Engineer: The target is glutaredoxin from Gammaproteobacteria: MTEDSLVLYYREGCHLCEEMAALLFRGWPHLAERLSWRDVDSDAQWRERYGLKVPVLCLNDETICEYFADIERLSARFGAPANPL

The starting nanobody is: EVQLVESGGGVVQPGGSLRLSCAASGFIFSLSEMYWYRQAAGIERELIASIGIFGSTEYADSVKGRFTISRDNSENTMYLQMNSLRAEDTGLYYCVKIDLAAAGLPDDDGAEHWGQGTLVTVSS

The two are predicted to dock like this:
Amino acid sequence: MTEDSLVLYYREGCHLCEEMAALLFRGWPHLAERLSWRDVDSDAQWRERYGLKVPVLCLNDETICEYFADIERLSARFGAPANPL
Amino acid sequence: EVQLVESGGGVVQPGGSLRLSCAASGFIFSLSEMYWYRQAAGIERELIASIGIFGSTEYADSVKGRFTISRDNSENTMYLQMNSLRAEDTGLYYCVKIDLAAAGLPDDDGAEHWGQGTLVTVSS
């Protein structure tokens, strides 16, 4: 089974993180099963690397989006959104 | 089966405090946005507080600074701390959830689930 690492780095109380998650689930609902959530404040390396950038969506350690969803980049990687955004 | 069971309602004097709980089961609580609504007699249900999957909160102006919504994903429980209660806070308080996973379908806003409610009475 091929395993790609799809990770959303977030922080508790982060409204932008809530918005990015909602947009991802609306546009690409099939990704919900694959998405790993990482609290940047639970790991010192994550806090240092991502803590000023949350939310950060990564695929295999490559940043796809930070701060705001990038619909063009998401569509290029995962196809056209399943629902109007 | 989705189940939402509210508790903690009762009779209090103005200025008093109550803590409501909503015990949830039958769904993935950590992936659900959770809401408190209230309904006074003869009035439409009013959204009073919401909490997102990462803990962001919003409040109706009528309760800001007095009410605090919180969640404990390890206990599948949402809370509403109500302080400085007023007579106009009297009503039936409902726990409500909306699934984020269901939000991916254009015509599916019907994923709301409501509890039976817990009664809060604020009287002198």

Analyst: The structures and binding outcomes here are all predictions, with no measurements behind them.

Engineer: Numbering sequentially along each chain, take the binder's S56L in CDR2. The start has no reliable pose, so the serine's contacts are unknown. In which direction does this swap push predicted binding?

Analyst: Upward, making it the running best. L56 rests against target G13, H15 and E18, and its backbone hydrogen-bonds to E18. The larger side chain probably covers this patch better.

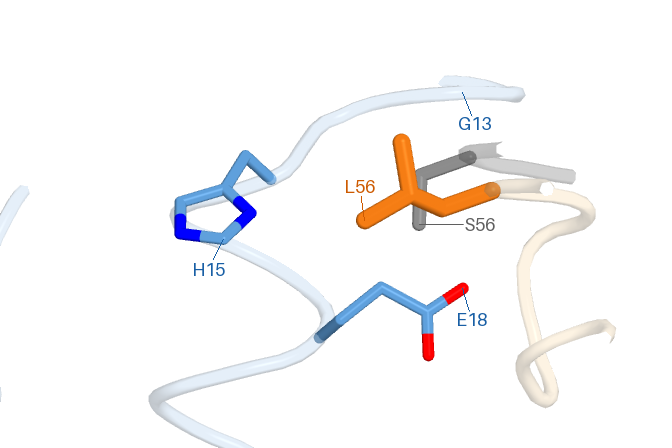
S56L, with the old side chain in gray, the new one in orange and target G13, H15 and E18 in blue. Each close-up shows one of several predicted models, with close polar atoms joined by dashes; some don't hold up in repeat predictions, and the text doesn't count them.

Engineer: Binder F54, also in CDR2, nestles among target L8, Y10, C17, E18, A21 and W37, with backbone hydrogen bonds to G13 and E18. Is F54I expected to enhance or reduce affinity?

Analyst: It is expected to reduce it sharply. No dependable pose emerges. Short, branched isoleucine probably cannot fill this largely hydrophobic pocket as a flat ring does.

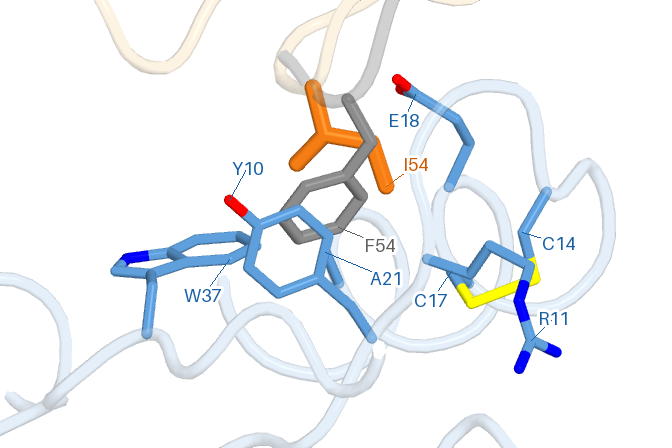
F54I among target residues including Y10, C17, A21 and W37.

Engineer: Is F54K, putting lysine into that pocket, likely to harm binding?

Analyst: Yes, likely severely. The binder cannot be placed with confidence, and burying a charge among hydrophobic residues is presumably costly.

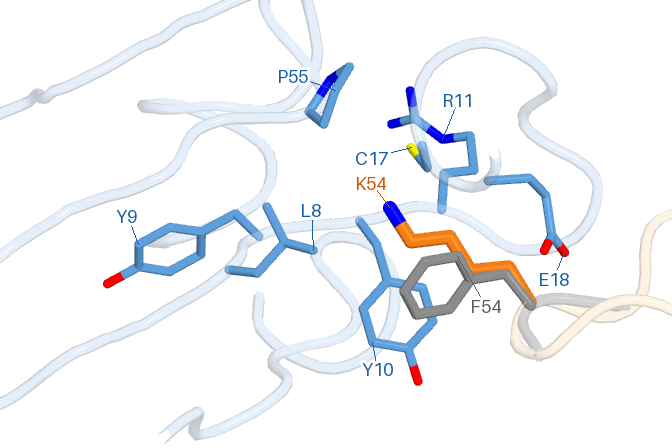
F54K laid onto the earlier pose, near target L8, Y10, C17 and E18.

Engineer: Explain whether F54M, replacing the same ring with methionine, gains or loses affinity against the running best.

Analyst: It loses a great deal of predicted affinity and has no settled pose. Methionine is nonpolar but flexible, which suggests that hydrophobicity alone is insufficient.

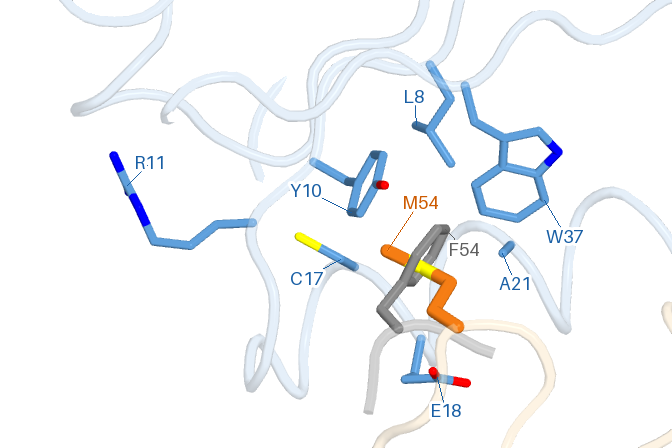
F54M with target L8, Y10, C17 and W37.

Engineer: Which way does F54Q, with glutamine in the ring's place, push modelled binding?

Analyst: Steeply downward, leaving the pose uncertain. The amide would probably shed water without finding good hydrogen-bond partners in return.

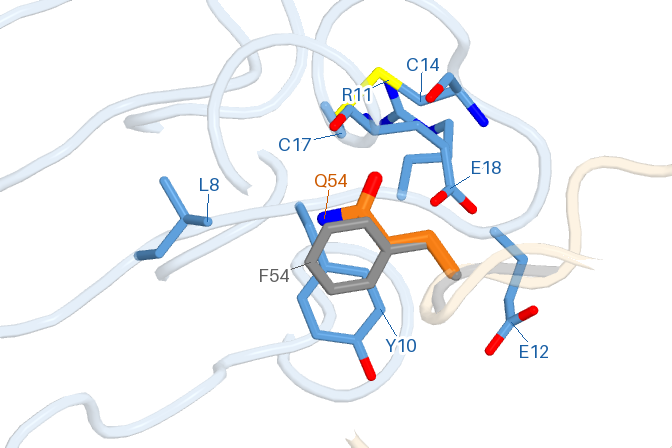
F54Q overlaid on the earlier pose, beside target L8, Y10 and E18.

Engineer: In CDR3, binder L105 touches target N83. Should we expect L105W to enhance or reduce affinity?

Analyst: Neither, by prediction, so leucine stays. W105 lies against target P84 instead, apparently trading one contact for a comparable one.

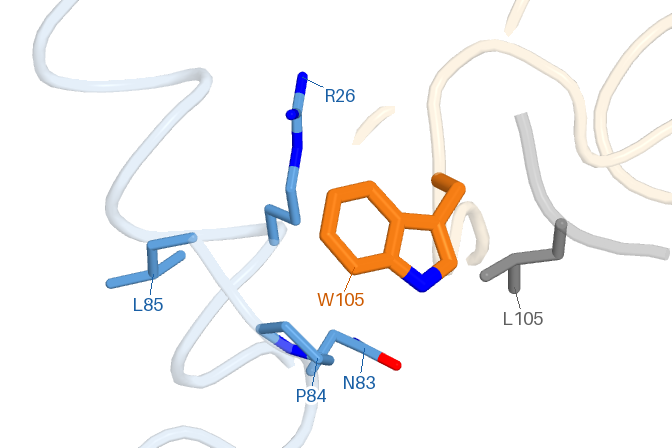
L105W near target R26, N83 and P84, with the old binder laid onto the new pose.

Engineer: F54W enlarges the binder's ring beside target Y10 and W37. Is that likely to be harmful?

Analyst: Yes, likely very harmful, with no convincing pose. Tryptophan is aromatic too, but its double ring may be too big for the pocket.

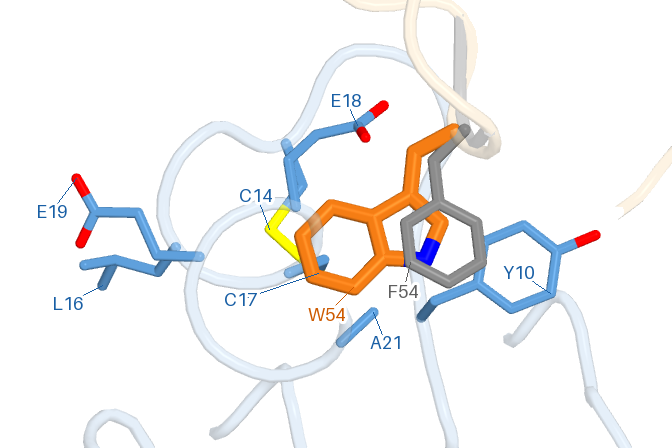
F54W placed on the earlier pose, near target Y10, C17, E18 and A21.

Engineer: Binder A103 in CDR3 hydrogen-bonds through its backbone to target R26. Does the A103L variant gain or lose affinity?

Analyst: It gains predicted affinity and becomes the running best. L103 loses that bond and only grazes R26, but binder G104 gains a backbone hydrogen bond to target N83, and binder L105 meets target P29. The benefit may come from repositioning the loop.

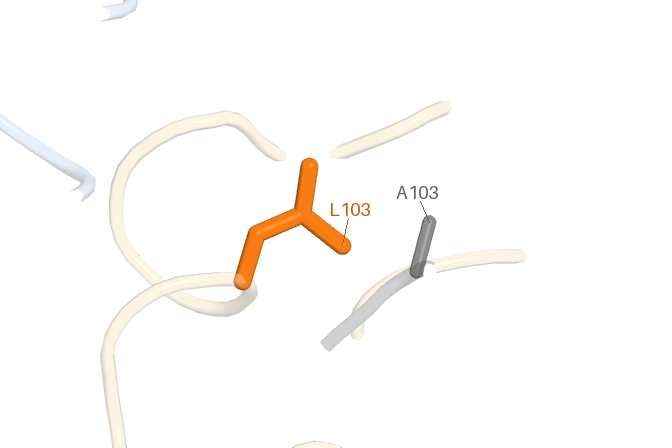
A103L, with the old binder laid onto the new pose and no target residue close enough to draw.

Engineer: One variant combines S30R and S32A in CDR1 with L56Y and E58D in CDR2. Of the old residues, only L56 has steady contacts, with target G13, H15 and E18. Where does predicted binding go?

Analyst: Upward, and all four swaps join the running best. Binder R30 and I53 now lean on target W37, Y56 keeps leucine's contacts, and A32 and D58 make no lasting ones. Better coverage of W37 may help, since arginine can lie along an aromatic ring, but no single swap can take the credit.

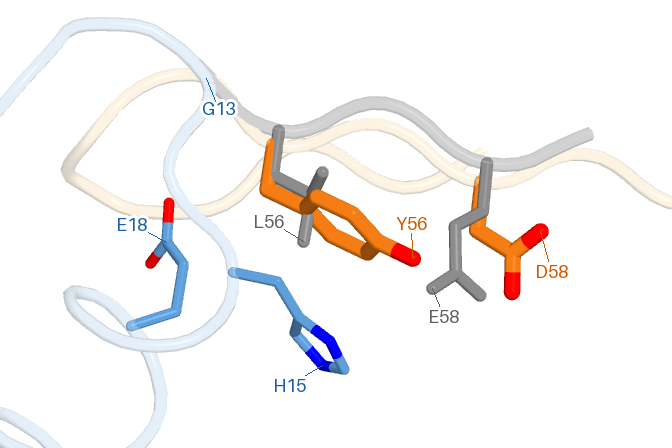
L56Y and E58D with target G13, H15 and E18.

Engineer: Y56S puts serine where the binder's tyrosine covers target G13, H15 and E18. Is it expected to be enhancing or reducing?

Analyst: Expected to be strongly reducing. Serine touches the same residues and keeps the backbone bond to E18, so the contacts alone don't explain it. As with S56L, the amount of surface buried may be what matters.

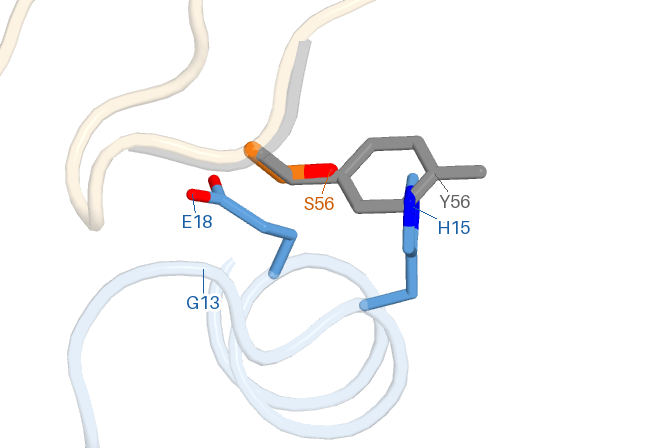
Y56S beside target G13, H15 and E18.

Engineer: Take I53T, L100I, G104S and L105K together. Binder I53, L100 and L105 touch target W37, F25 and P29 respectively, while the I53 and G104 backbones bond to target E18 and N83. Is harm to binding likely?

Analyst: Yes, serious harm is likely, and no trustworthy pose remains. Putting threonine and lysine at hydrophobic contacts could contribute, but the four effects cannot be separated.

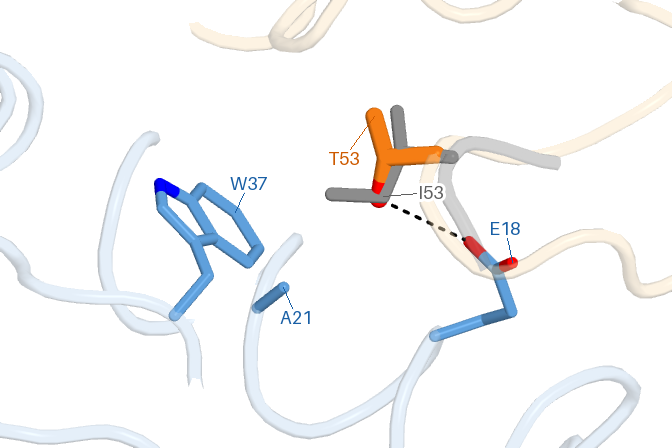
I53T with target E18, A21 and W37.

Engineer: Consider F54R, G55S, G104P and L105M. Binder F54 fills the pocket, the G55 and G104 backbones bond to target E18 and N83, and L105 meets target P29. Does this variant gain or lose affinity?

Analyst: It is predicted to lose heavily, with no clear placement. Given the other F54 swaps, arginine alone might account for that, though replacing either glycine could also strain its loop.

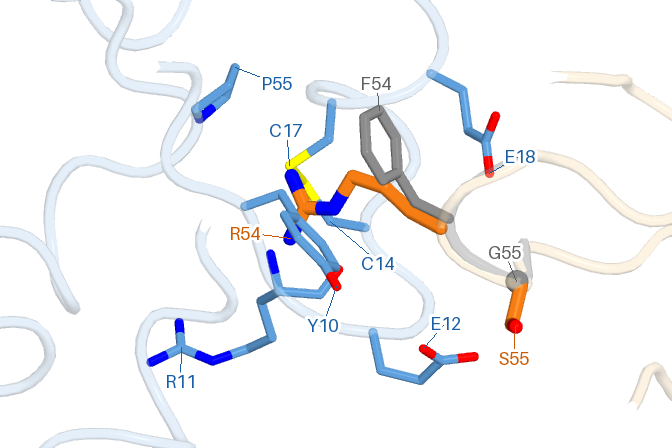
F54R and G55S laid onto the earlier pose, near target Y10, R11, C17 and E18.

Engineer: In which direction does F54L, in the pocket lined by target L8, Y10, A21 and W37, move computed binding?

Analyst: Far downward. Leucine keeps the backbone bonds and touches target Y10, C17, E18 and W37, but misses L8 and A21. Binder L31 also loses target F25. This suggests the pocket needs filling completely.

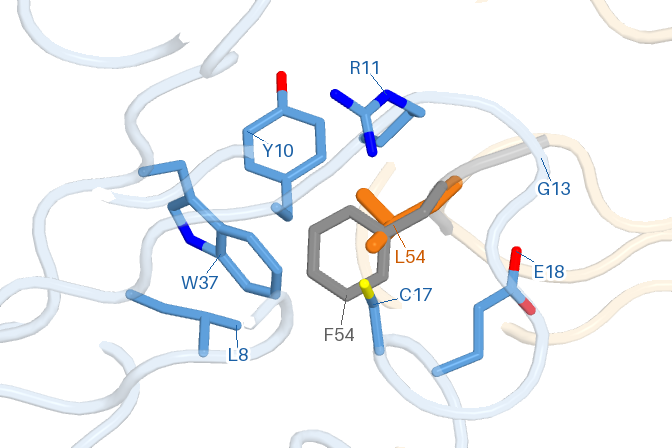
F54L among target L8, Y10, C17, E18 and W37.

Engineer: Is F54P, where the binder's backbone bonds to target G13 and E18, expected to raise or lower affinity?

Analyst: Expected to lower it greatly, with the pose unresolved. Proline lacks both the aromatic ring and a backbone NH, so packing and hydrogen bonding may suffer together.

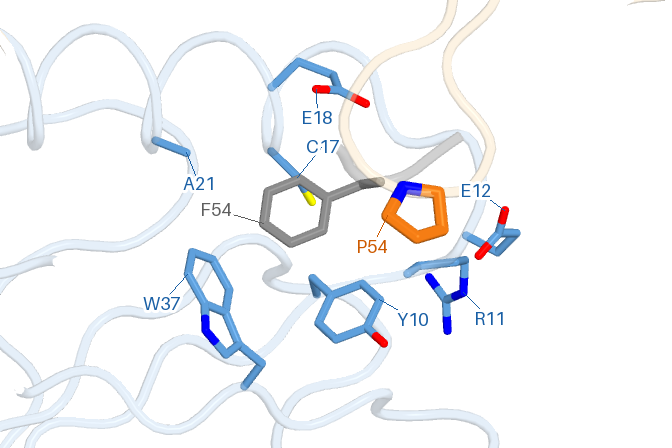
F54P overlaid on the earlier pose, with target Y10, C17, E18 and W37.

Engineer: Binder G104 holds target N83 through its backbone. Is G104L likely to hurt binding?

Analyst: Yes, likely by a lot. L104 keeps that bond and adds contacts with target F25 and R26, so the contacts don't explain the loss. The loop may need a backbone shape that glycine adopts more easily.

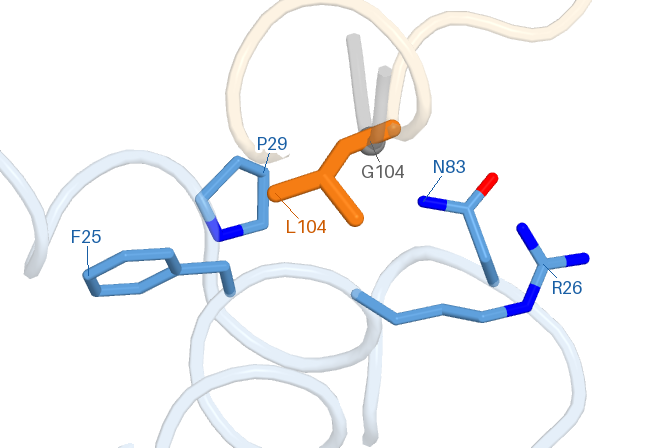
G104L with target F25, R26, P29 and N83.

Engineer: G104A adds just a methyl to that glycine beside target N83. Is affinity gained or lost against the running best?

Analyst: Predicted affinity is lost, though less than with leucine. A104 retains the bond and touches target P29. Both results fit a tight turn that pays more for a larger side chain.

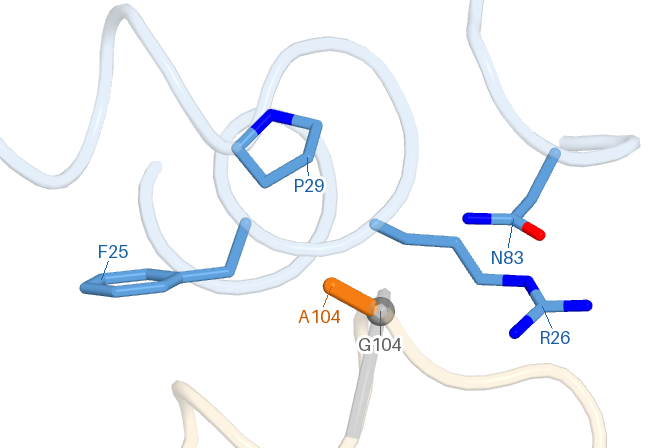
G104A beside target F25, R26, P29 and N83.

Engineer: F54Y adds a hydroxyl to the binder ring that reaches target L8 and A21. Which way does predicted binding move?

Analyst: Sharply downward, without a credible pose. The pocket may offer neither room nor a hydrogen-bond partner for the hydroxyl.

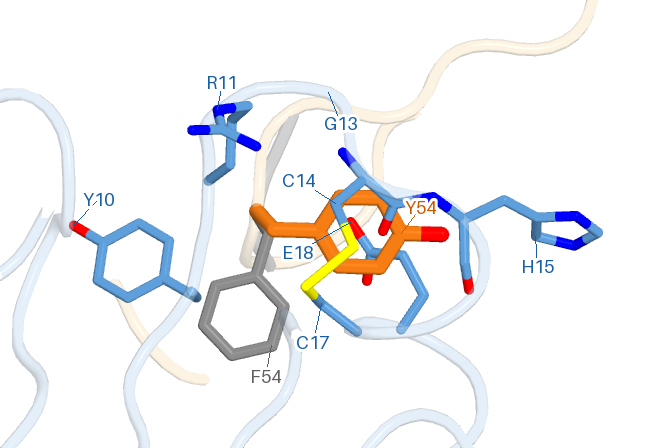
F54Y placed on the earlier pose, near target Y10, G13, C17 and E18.

Engineer: Binder L100 in CDR3 sits against target F25. Is L100Y expected to enhance or reduce affinity?

Analyst: Expected to reduce it substantially. Y100 leaves F25 and only brushes target R26. Binder L103 gains a backbone bond to R26 and binder L105 meets target N83, but binder G104 loses its bond there. Binder E33 also moves away from the like-charged target E18. The bulkier ring probably displaces CDR3, costing more than these gains repay.

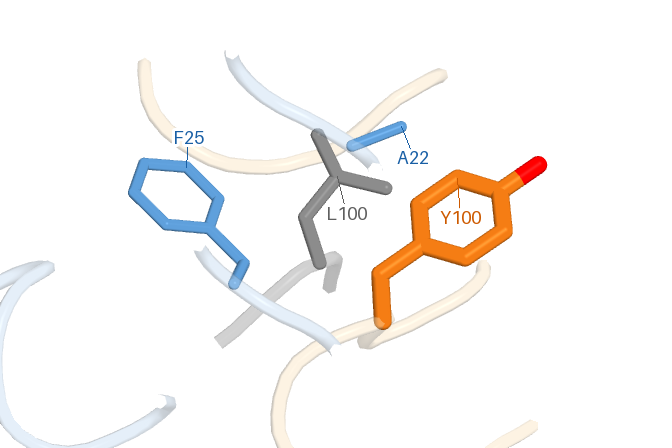
L100Y with target A22 and F25.

Engineer: Which design is best overall?

Analyst: The one carrying S30R, S32A, S56Y, E58D and A103L. It is predicted to bind far better than the start, with a moderately confident interface.

Its sequence is: EVQLVESGGGVVQPGGSLRLSCAASGFIFRLAEMYWYRQAAGIERELIASIGIFGYTDYADSVKGRFTISRDNSENTMYLQMNSLRAEDTGLYYCVKIDLAALGLPDDDGAEHWGQGTLVTVSS

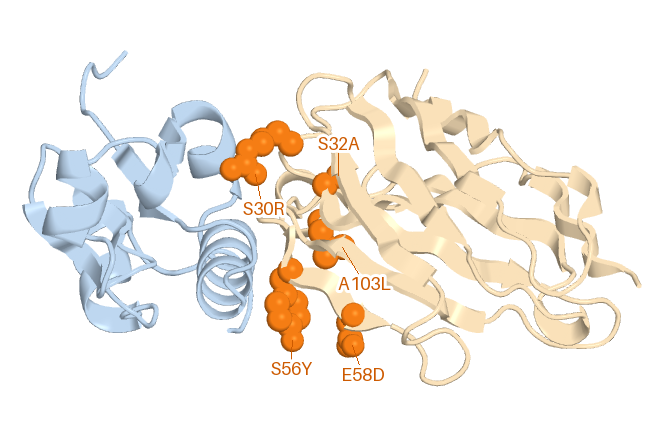
The whole complex, with the target in pale blue, the binder in pale orange and side chains that differ from the start as orange spheres.

Engineer: What does this target want from a binder?

Analyst: The predictions favor a CDR2 anchor, with phenylalanine at 54 filling the pocket around target L8, Y10, A21 and W37. Every replacement tried fares far worse, aromatic ones included. They also favor backbone hydrogen bonds from binder 53 through 56 to target E18, and a large side chain at 56, tyrosine or leucine, over target G13 and H15.

Around that anchor, binder R30, L31 and I53 cover target W37, while binder L31 and L100 meet target F25. In CDR3, the predictions favor leucine at 100 and 103 and glycine at 104, while 105 appears to tolerate leucine or tryptophan. They argue against serine at 56, tyrosine at 100 and a side chain at 104, even one that adds contacts.